Designing a minibinder against a DUF2314 domain-containing protein

The target is a DUF2314 domain-containing protein from Hyphomicrobiales, or possibly one domain of it: MSLRHAGAVLALGLCLTGTPAQADNIVKAPQNDRELAVAAGKAQASLSEFLKTAIPPAPGTGGHAVKVPLRQGGVTEWVWINGLTLKGADTVAGSLGNTPAIVKGFTPGQTIEVKRSEIVDWIYEKNGRMAGGYSVCVLIGRQKGAAGIAELKAAGFACD

The starting design is a 64-residue minibinder: MKSAARVLLEALLLFWRYRPGEVKVKLSEEKEKEYERKAQKIFDENGVDEKTRKQFRSILEALK

A model of the two together, with the target as the first chain:
């Protein structure tokens, strides 16, 4: 009787059991975040001017930091590094300020090297005002709307 | 001379984590207490007024 092969038909159903981990990756990359991509474009367009101001720090400025990717096992976590130096024409080095929330094996104070093309934001302070921080304005505006932007501006952020 | 805005920025950069858009990762209670102590120490050492401390907490809460 060939009806015993009905289980073989059911076995065909299990060929659909691929792991959808990529679709359900809880740490989705910026590719689905157009507003953050625009902020990164602004940061990239002005990065050379920022680096001249940061390395060495221009008089009256401080708090210089850049936002960079840490990649591990298909996951990307974006972090701020400070204490910036140049390593040749296309590489920036800085110190990791805190333990990352997602990726493992990184220690505060650790040196991180990044290509300039991978920097997605920059920030510093002068005379009570922040320059840059474009991604901060996007995230706060998304989370709290105009009231959050007003709070950032009161604290010294530009958020243009 | 550090302005209040400079100290605020330096403290925020200690806590600042970019969370990829769809998932938030909570810090452990122990790590949150550690970060709070570090921020408090920075503010105390720099003589930061209560207004700036409130700005810090409001901004940080929005970024959690």
């Amino acid at each position: 009787m060939s009806l015993r092969h009905a289980g073989a038909v059911l076995a065909l159903g299990l060929c659909l059991t691929g792991t959808p981990a990529q679709a359900d990756n809880i740490v989705k990359a910026p590719q689905n975040d157009r507003e953050l991509a625009v902020a990164a474009g602004k940061a990239q367009a002005s990065l050379s001017e920022f680096l001249k101001t940061a390395i060495p720090p221009a008089p009256g400025t401080g708090g210089h930091a850049v936002k960079v990717p840490l990649r591990q096992g298909g996951v990307t976590e974006w972090v701020w590094i400070n204490g910036l130096t140049l390593k040749g024409a296309d590489t920036v080095a800085g110190s990791l300020g805190n333990t990352p929330a997602i990726v493992k094996g990184f220690t505060p104070g650790q040196t991180i090297e990044v290509k300039r093309s991978e920097i997605v934001d920059w920030i510093y302070e002068k005379n009570g005002r922040m320059a840059g921080g474009y991604s901060v304005c996007v995230l706060i505006g998304r989370q709290k709307g105009a009231a959050g932007i007003a709070e950032l501006k009161a604290a010294g952020f530009a958020c243009d | 001379m550090k302005s209040a805005a400079r100290v605020l920025l330096e403290a925020l950069l200690l806590f600042w984590r970019y969370r990829p858009g769809e998932v938030k990762v909570k810090l452990s209670e122990e790590k949150e207490k550690e970060y709070e102590r570090k921020a408090q120490k920075i503010f105390d050492e720099n003589g930061v007024d209560e207004k700036t401390r409130k700005q810090f907490r409001s901004i940080l809460e929005a970024l959690k």

The site mixes nonpolar and polar surfaces. The binder's first helix and following loop cover the hydrophobic target residues W80, I123, M130 and F157, and reach the acidic E125. Two binder strands and a second helix follow, and a third helix lies along target I140, L152 and A155. Every structure and outcome here is a computed prediction, untested at the bench. Each variant is made from, and compared with, the parent sequence, meaning the best design so far.

The first variant combines A5N and R6N in the first helix, and predicted binding is weaker. Binder N5 adds hydrogen bonds to the target backbone at G128 and A155. Neutral N6, however, offers target E125 a hydrogen bond where arginine formed a salt bridge, and loses the bond to target G60. The lost charge may matter, but the replacements cannot be judged separately.

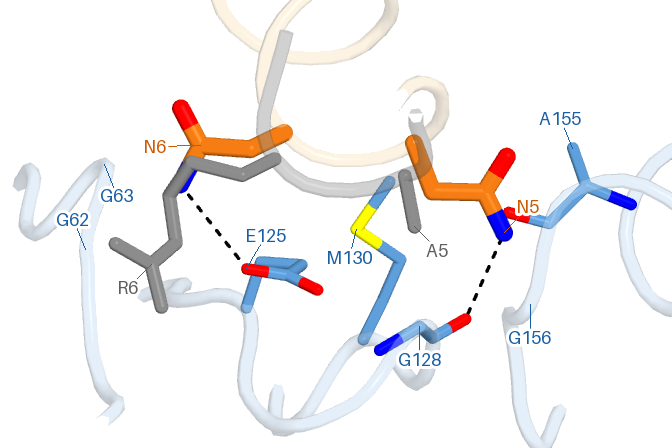
A5N and R6N near target G62, E125 and G128, with old side chains gray, new ones orange and target residues blue. In every panel, a dashed line is a polar contact in that particular model; the description keeps to bonds found in a majority of the models.

With L9F, in the same helix, predicted binding is weaker. Leucine nestles among target G63, I123, Y124 and M130. Phenylalanine trades G63 and Y124 for target W80 and F157, and the binder shifts, suggesting that the larger ring cannot sit where leucine does.

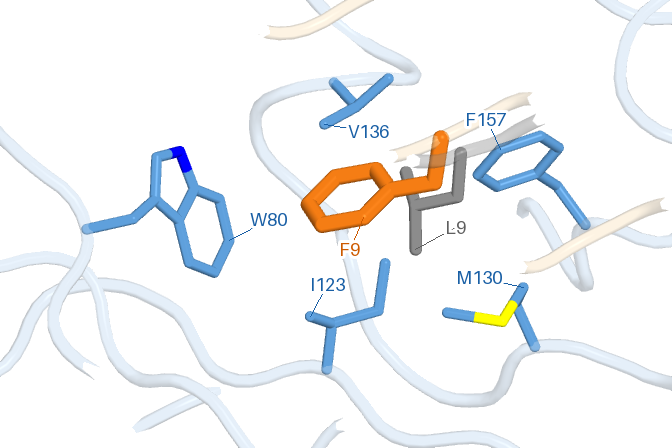
L9F among target W80, I123, M130 and F157, with the old binder laid onto the new pose.

Y18A, in the first strand, leaves predicted binding about the same. Tyrosine leans on target L139, whereas alanine meets target K67 in a shifted pose. New contacts from the third helix to target Q143 and K144 may offset the missing ring. The parent sequence keeps Y18.

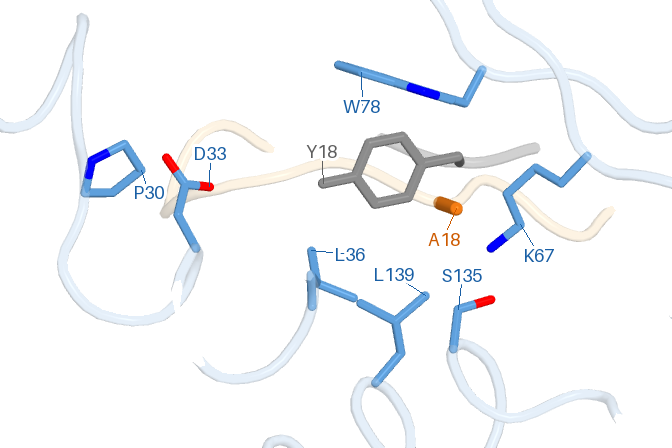
Y18A near target K67, W78 and L139.

Pairing L12K in the first helix with E22P in the second strand makes predicted binding much weaker. Binder L12 originally touches target F157, and E22 touches target K28, but the variant cannot be placed reliably. Burying a charge or putting proline in a strand could each be responsible.

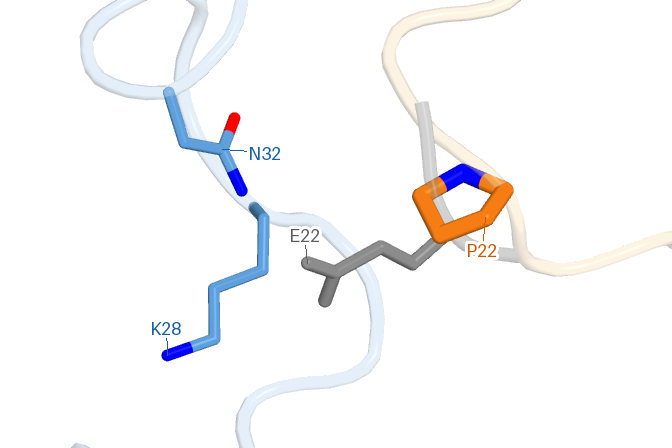
E22P near target K28 and N32, with the variant laid onto the earlier design's pose.

With R19Q, in the first strand, predicted binding is stronger. Arginine has no stable partner on the target. As the pose shifts, glutamine settles against target E77 and I102 and hydrogen-bonds to the backbone of target W78. A shorter, neutral amide seems to suit this spot, and Q19 joins the parent sequence.

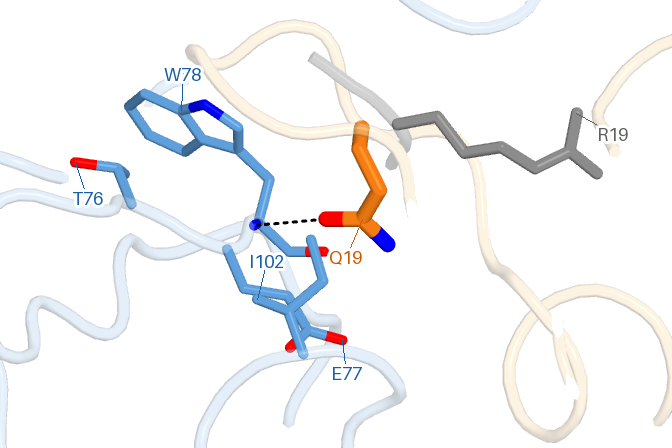
R19Q beside target E77, W78 and I102.

R6N together with Y35F, in the second helix, gives much weaker predicted binding. Binder F35 still rests on target N98, but N6 only grazes target E125, without arginine's salt bridge or its hydrogen bond to target G60. Both variants containing R6N lose ground, which points to the arginine, although neither isolates it.

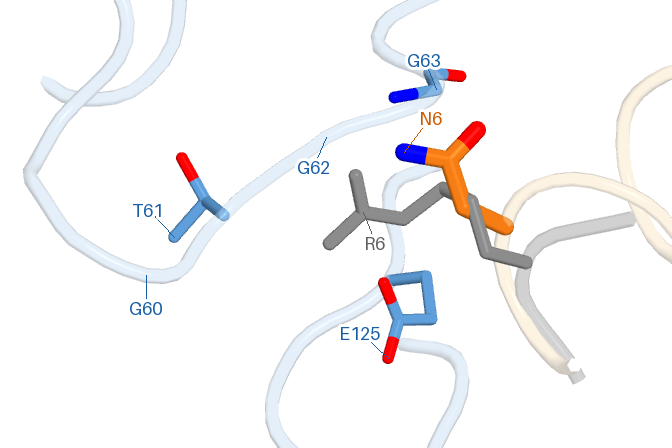
R6N near target G60, G62 and E125.

For A5L plus the second-helix replacement K38M, predicted binding is much weaker. Binder L5 extends to target R129 and M130, and M38 engages target N98 more fully than lysine did. Yet the pose shifts, and binder L9 loses target Y124 and E125. Extra bulk may displace the first helix, though either replacement could contribute.

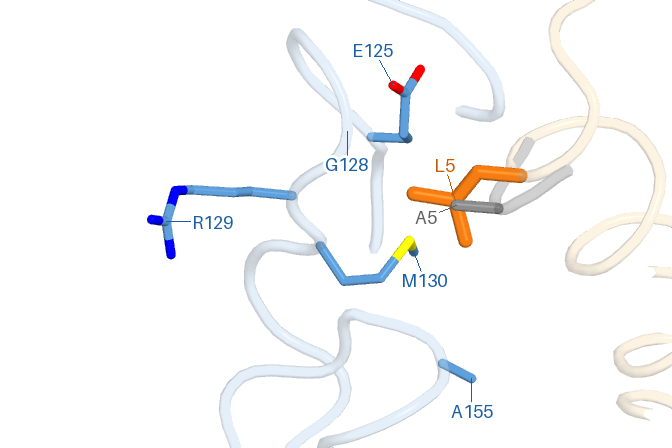
A5L among target E125, G128, R129 and M130.

Y18I makes predicted binding weaker. Isoleucine exchanges tyrosine's contact with target L139 for target L36, K67 and W78. Nearby, binder W16 also leaves L139 and binder Q19 leaves target E77. These losses apparently outweigh the gains, which include a salt bridge from binder R17 to E77.

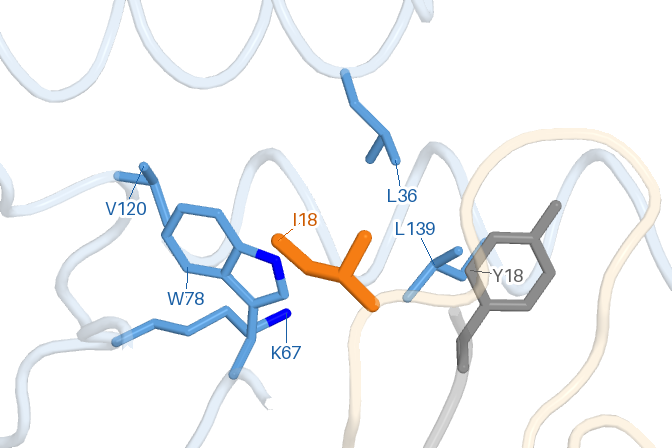
Y18I near target L36, K67, W78 and L139, with the old binder laid onto the new pose.

With L12I, predicted binding is much weaker. Both isomers lie against target F157, while binder S3 and L9 lose their contacts with target E125. Isoleucine branches closer to the backbone and suits helices less well, but the contacts do not explain so large a drop.

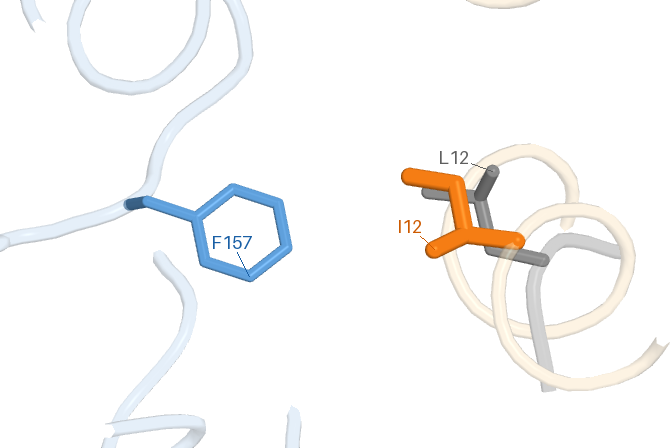
L12I beside target F157.

Combining L12I with E22G makes predicted binding stronger, and both enter the parent sequence. Binder I12 still meets target F157, and where E22 brushed target A29 and T76, glycine makes no lasting contact. Only E22G separates this variant from the previous one, so it accounts for the recovery when I12 is present. Glycine may let the neighboring backbone settle differently, but the contacts reveal no clear cause.

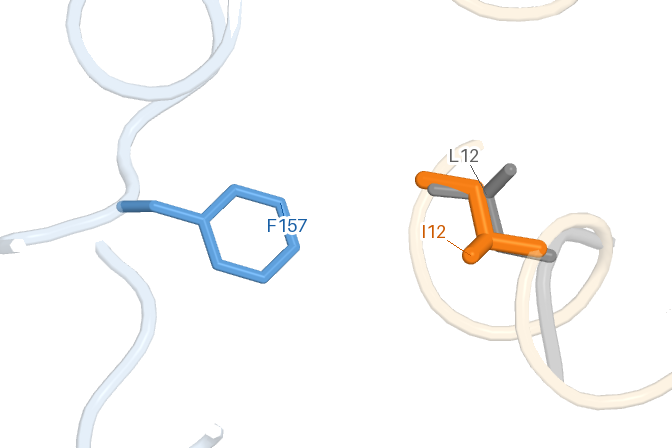
L12I beside target F157, in the variant that also carries E22G.

R17V, in the loop after the first helix, and K31M, in the second helix, together give weaker predicted binding. Neither residue at position 17 holds the target steadily, while M31 gains a contact with target A101 that lysine lacked. The cost may be indirect, since binder Q19 loses both target E77 and its hydrogen bond to target W78.

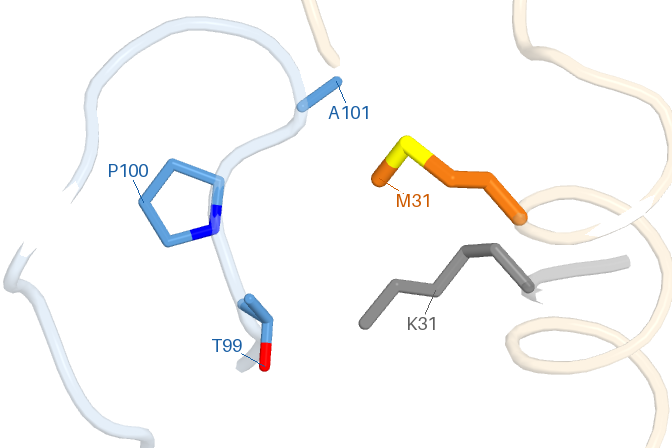
K31M near target T99, P100 and A101.

When L13I in the first helix accompanies W16V in the loop, predicted binding is much weaker. Position 13 stays against target W80. Tryptophan at 16 spans target K67, W80, V136 and L139, which the small valine scarcely reaches, and binder Q19 loses its hydrogen bond too. Removing the broad ring is the likelier cause, though L13I may share the blame.

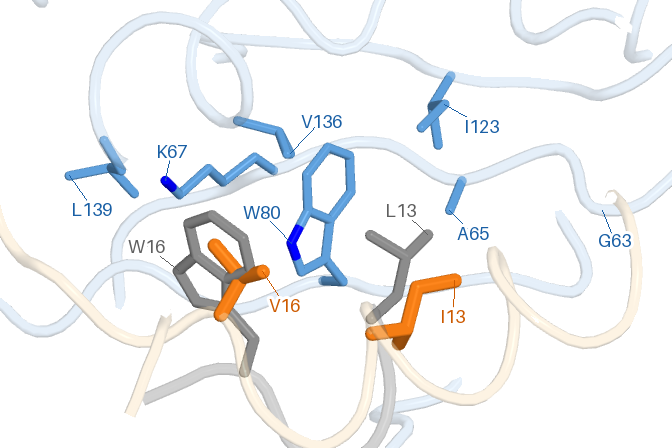
W16V and L13I among target K67, W80, V136 and L139.

R17V on its own leaves predicted binding much weaker. Arginine has no steady target partner, and valine only skims target E77 and W78, but binder Q19 again loses its hold on both. This suggests that position 17 helps arrange the adjoining strand, and that a residue can matter without touching the target.

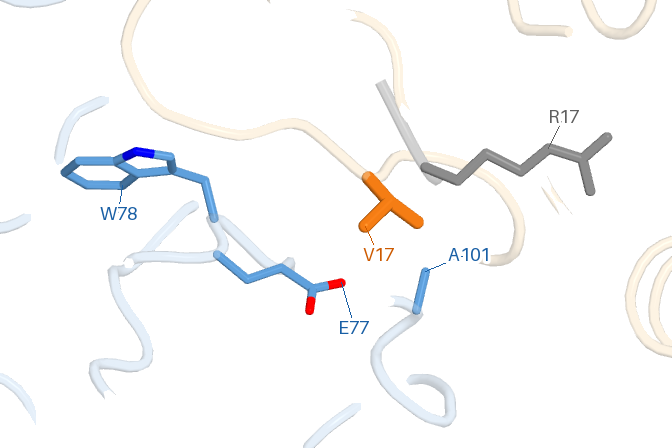
R17V near target E77, W78 and A101.

For V25I, in the loop after the second strand, predicted binding is much weaker. Either side chain touches target A101 and I102. Elsewhere, despite some new contacts, binder R6, L14 and Q55 lose target G60, G97 and A155, respectively. Perhaps the spot is too snug for an extra carbon, but the local contacts do not show it.

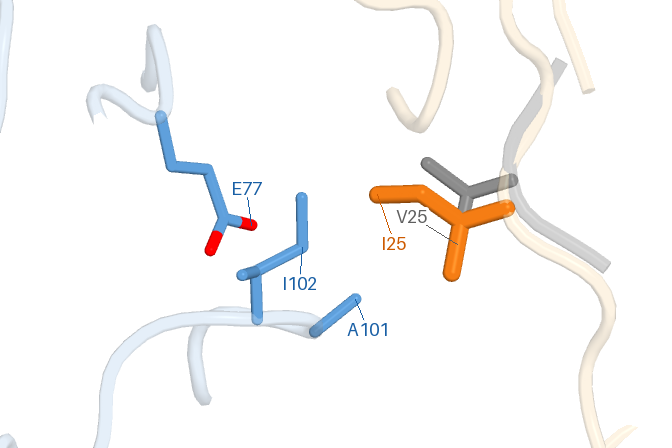
V25I beside target E77, A101 and I102.

R17V with Q55V, in the third helix, yields weaker predicted binding. The binder shifts, bringing the previously free position 17 against target K67 and L139, while V55 keeps glutamine's contact with target A155. As in every R17V variant, binder Q19 loses target E77. The drop is smaller than with R17V alone, so Q55V may partly compensate.

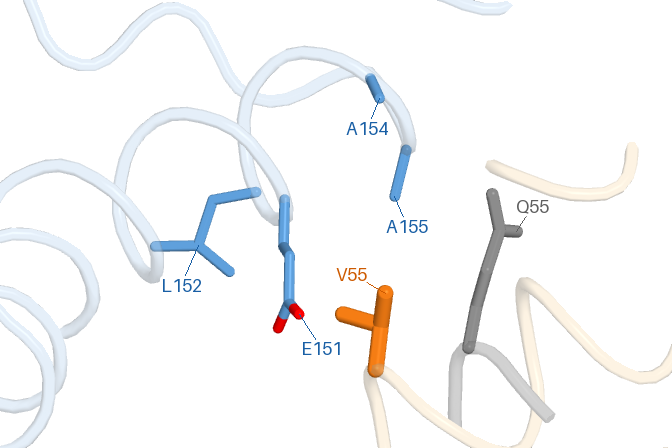
Q55V near target E151, L152, A154 and A155.

With Y18P and Q55V together, predicted binding is weaker. Proline gives up tyrosine's contact with target L139 and only grazes target W78, while V55 touches target E151 as well as A155. In the shifted pose, binder L14 leaves target G97 and N98, and Q19 leaves target E77. Proline may distort the strand, though its effect is not isolated.

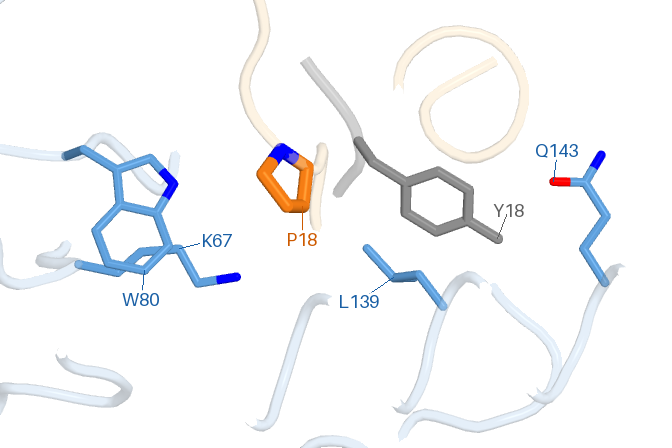
Y18P near target K67, W80, L139 and Q143.

L63E, at the end of the third helix, makes predicted binding much weaker. Leucine rests against target I140, whereas the glutamate variant has no dependable pose to inspect. A charged carboxylate is probably a poor partner for this nonpolar patch.

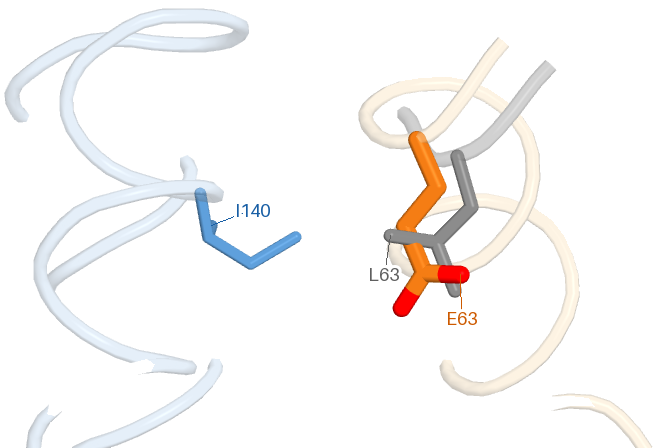
L63E beside target I140.

The best design carries L12I, R19Q and E22G, with a confidently modelled interface and much stronger predicted binding than the start: MKSAARVLLEAILLFWRYQPGGVKVKLSEEKEKEYERKAQKIFDENGVDEKTRKQFRSILEALK

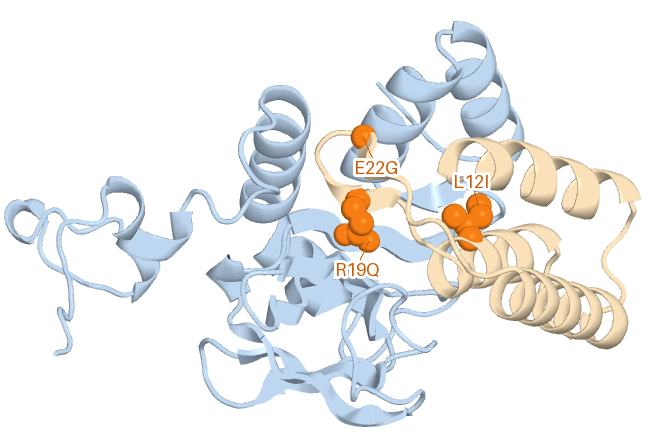
The final complex, with the target pale blue, the binder pale orange and the side chains changed by L12I, R19Q and E22G as orange spheres.

Against this target, the predictions favor a closely fitted hydrophobic face with polar anchors. In the first helix, that means small A5, positively charged R6 for target E125, L9 against target I123 and M130, and aliphatic side chains at 12 and 13 for target F157 and W80. Beyond it, they favor the broad ring of W16, the amide of Q19 at the backbone of target W78, compact V25 beside target A101 and I102, and nonpolar L63 against target I140. Support for A5, R6, L13 and W16 comes only from paired replacements.

The predictions also favor keeping R17, and accept I12 only alongside G22. Position 18 tolerates alanine but fares worse with isoleucine. They argue against extra bulk at 9 or 25 and negative charge at 63, and less certainly against lysine at 12 or proline in the strands. New contacts often fail to improve predicted binding when established ones, especially around R6 and Q19, are lost in exchange.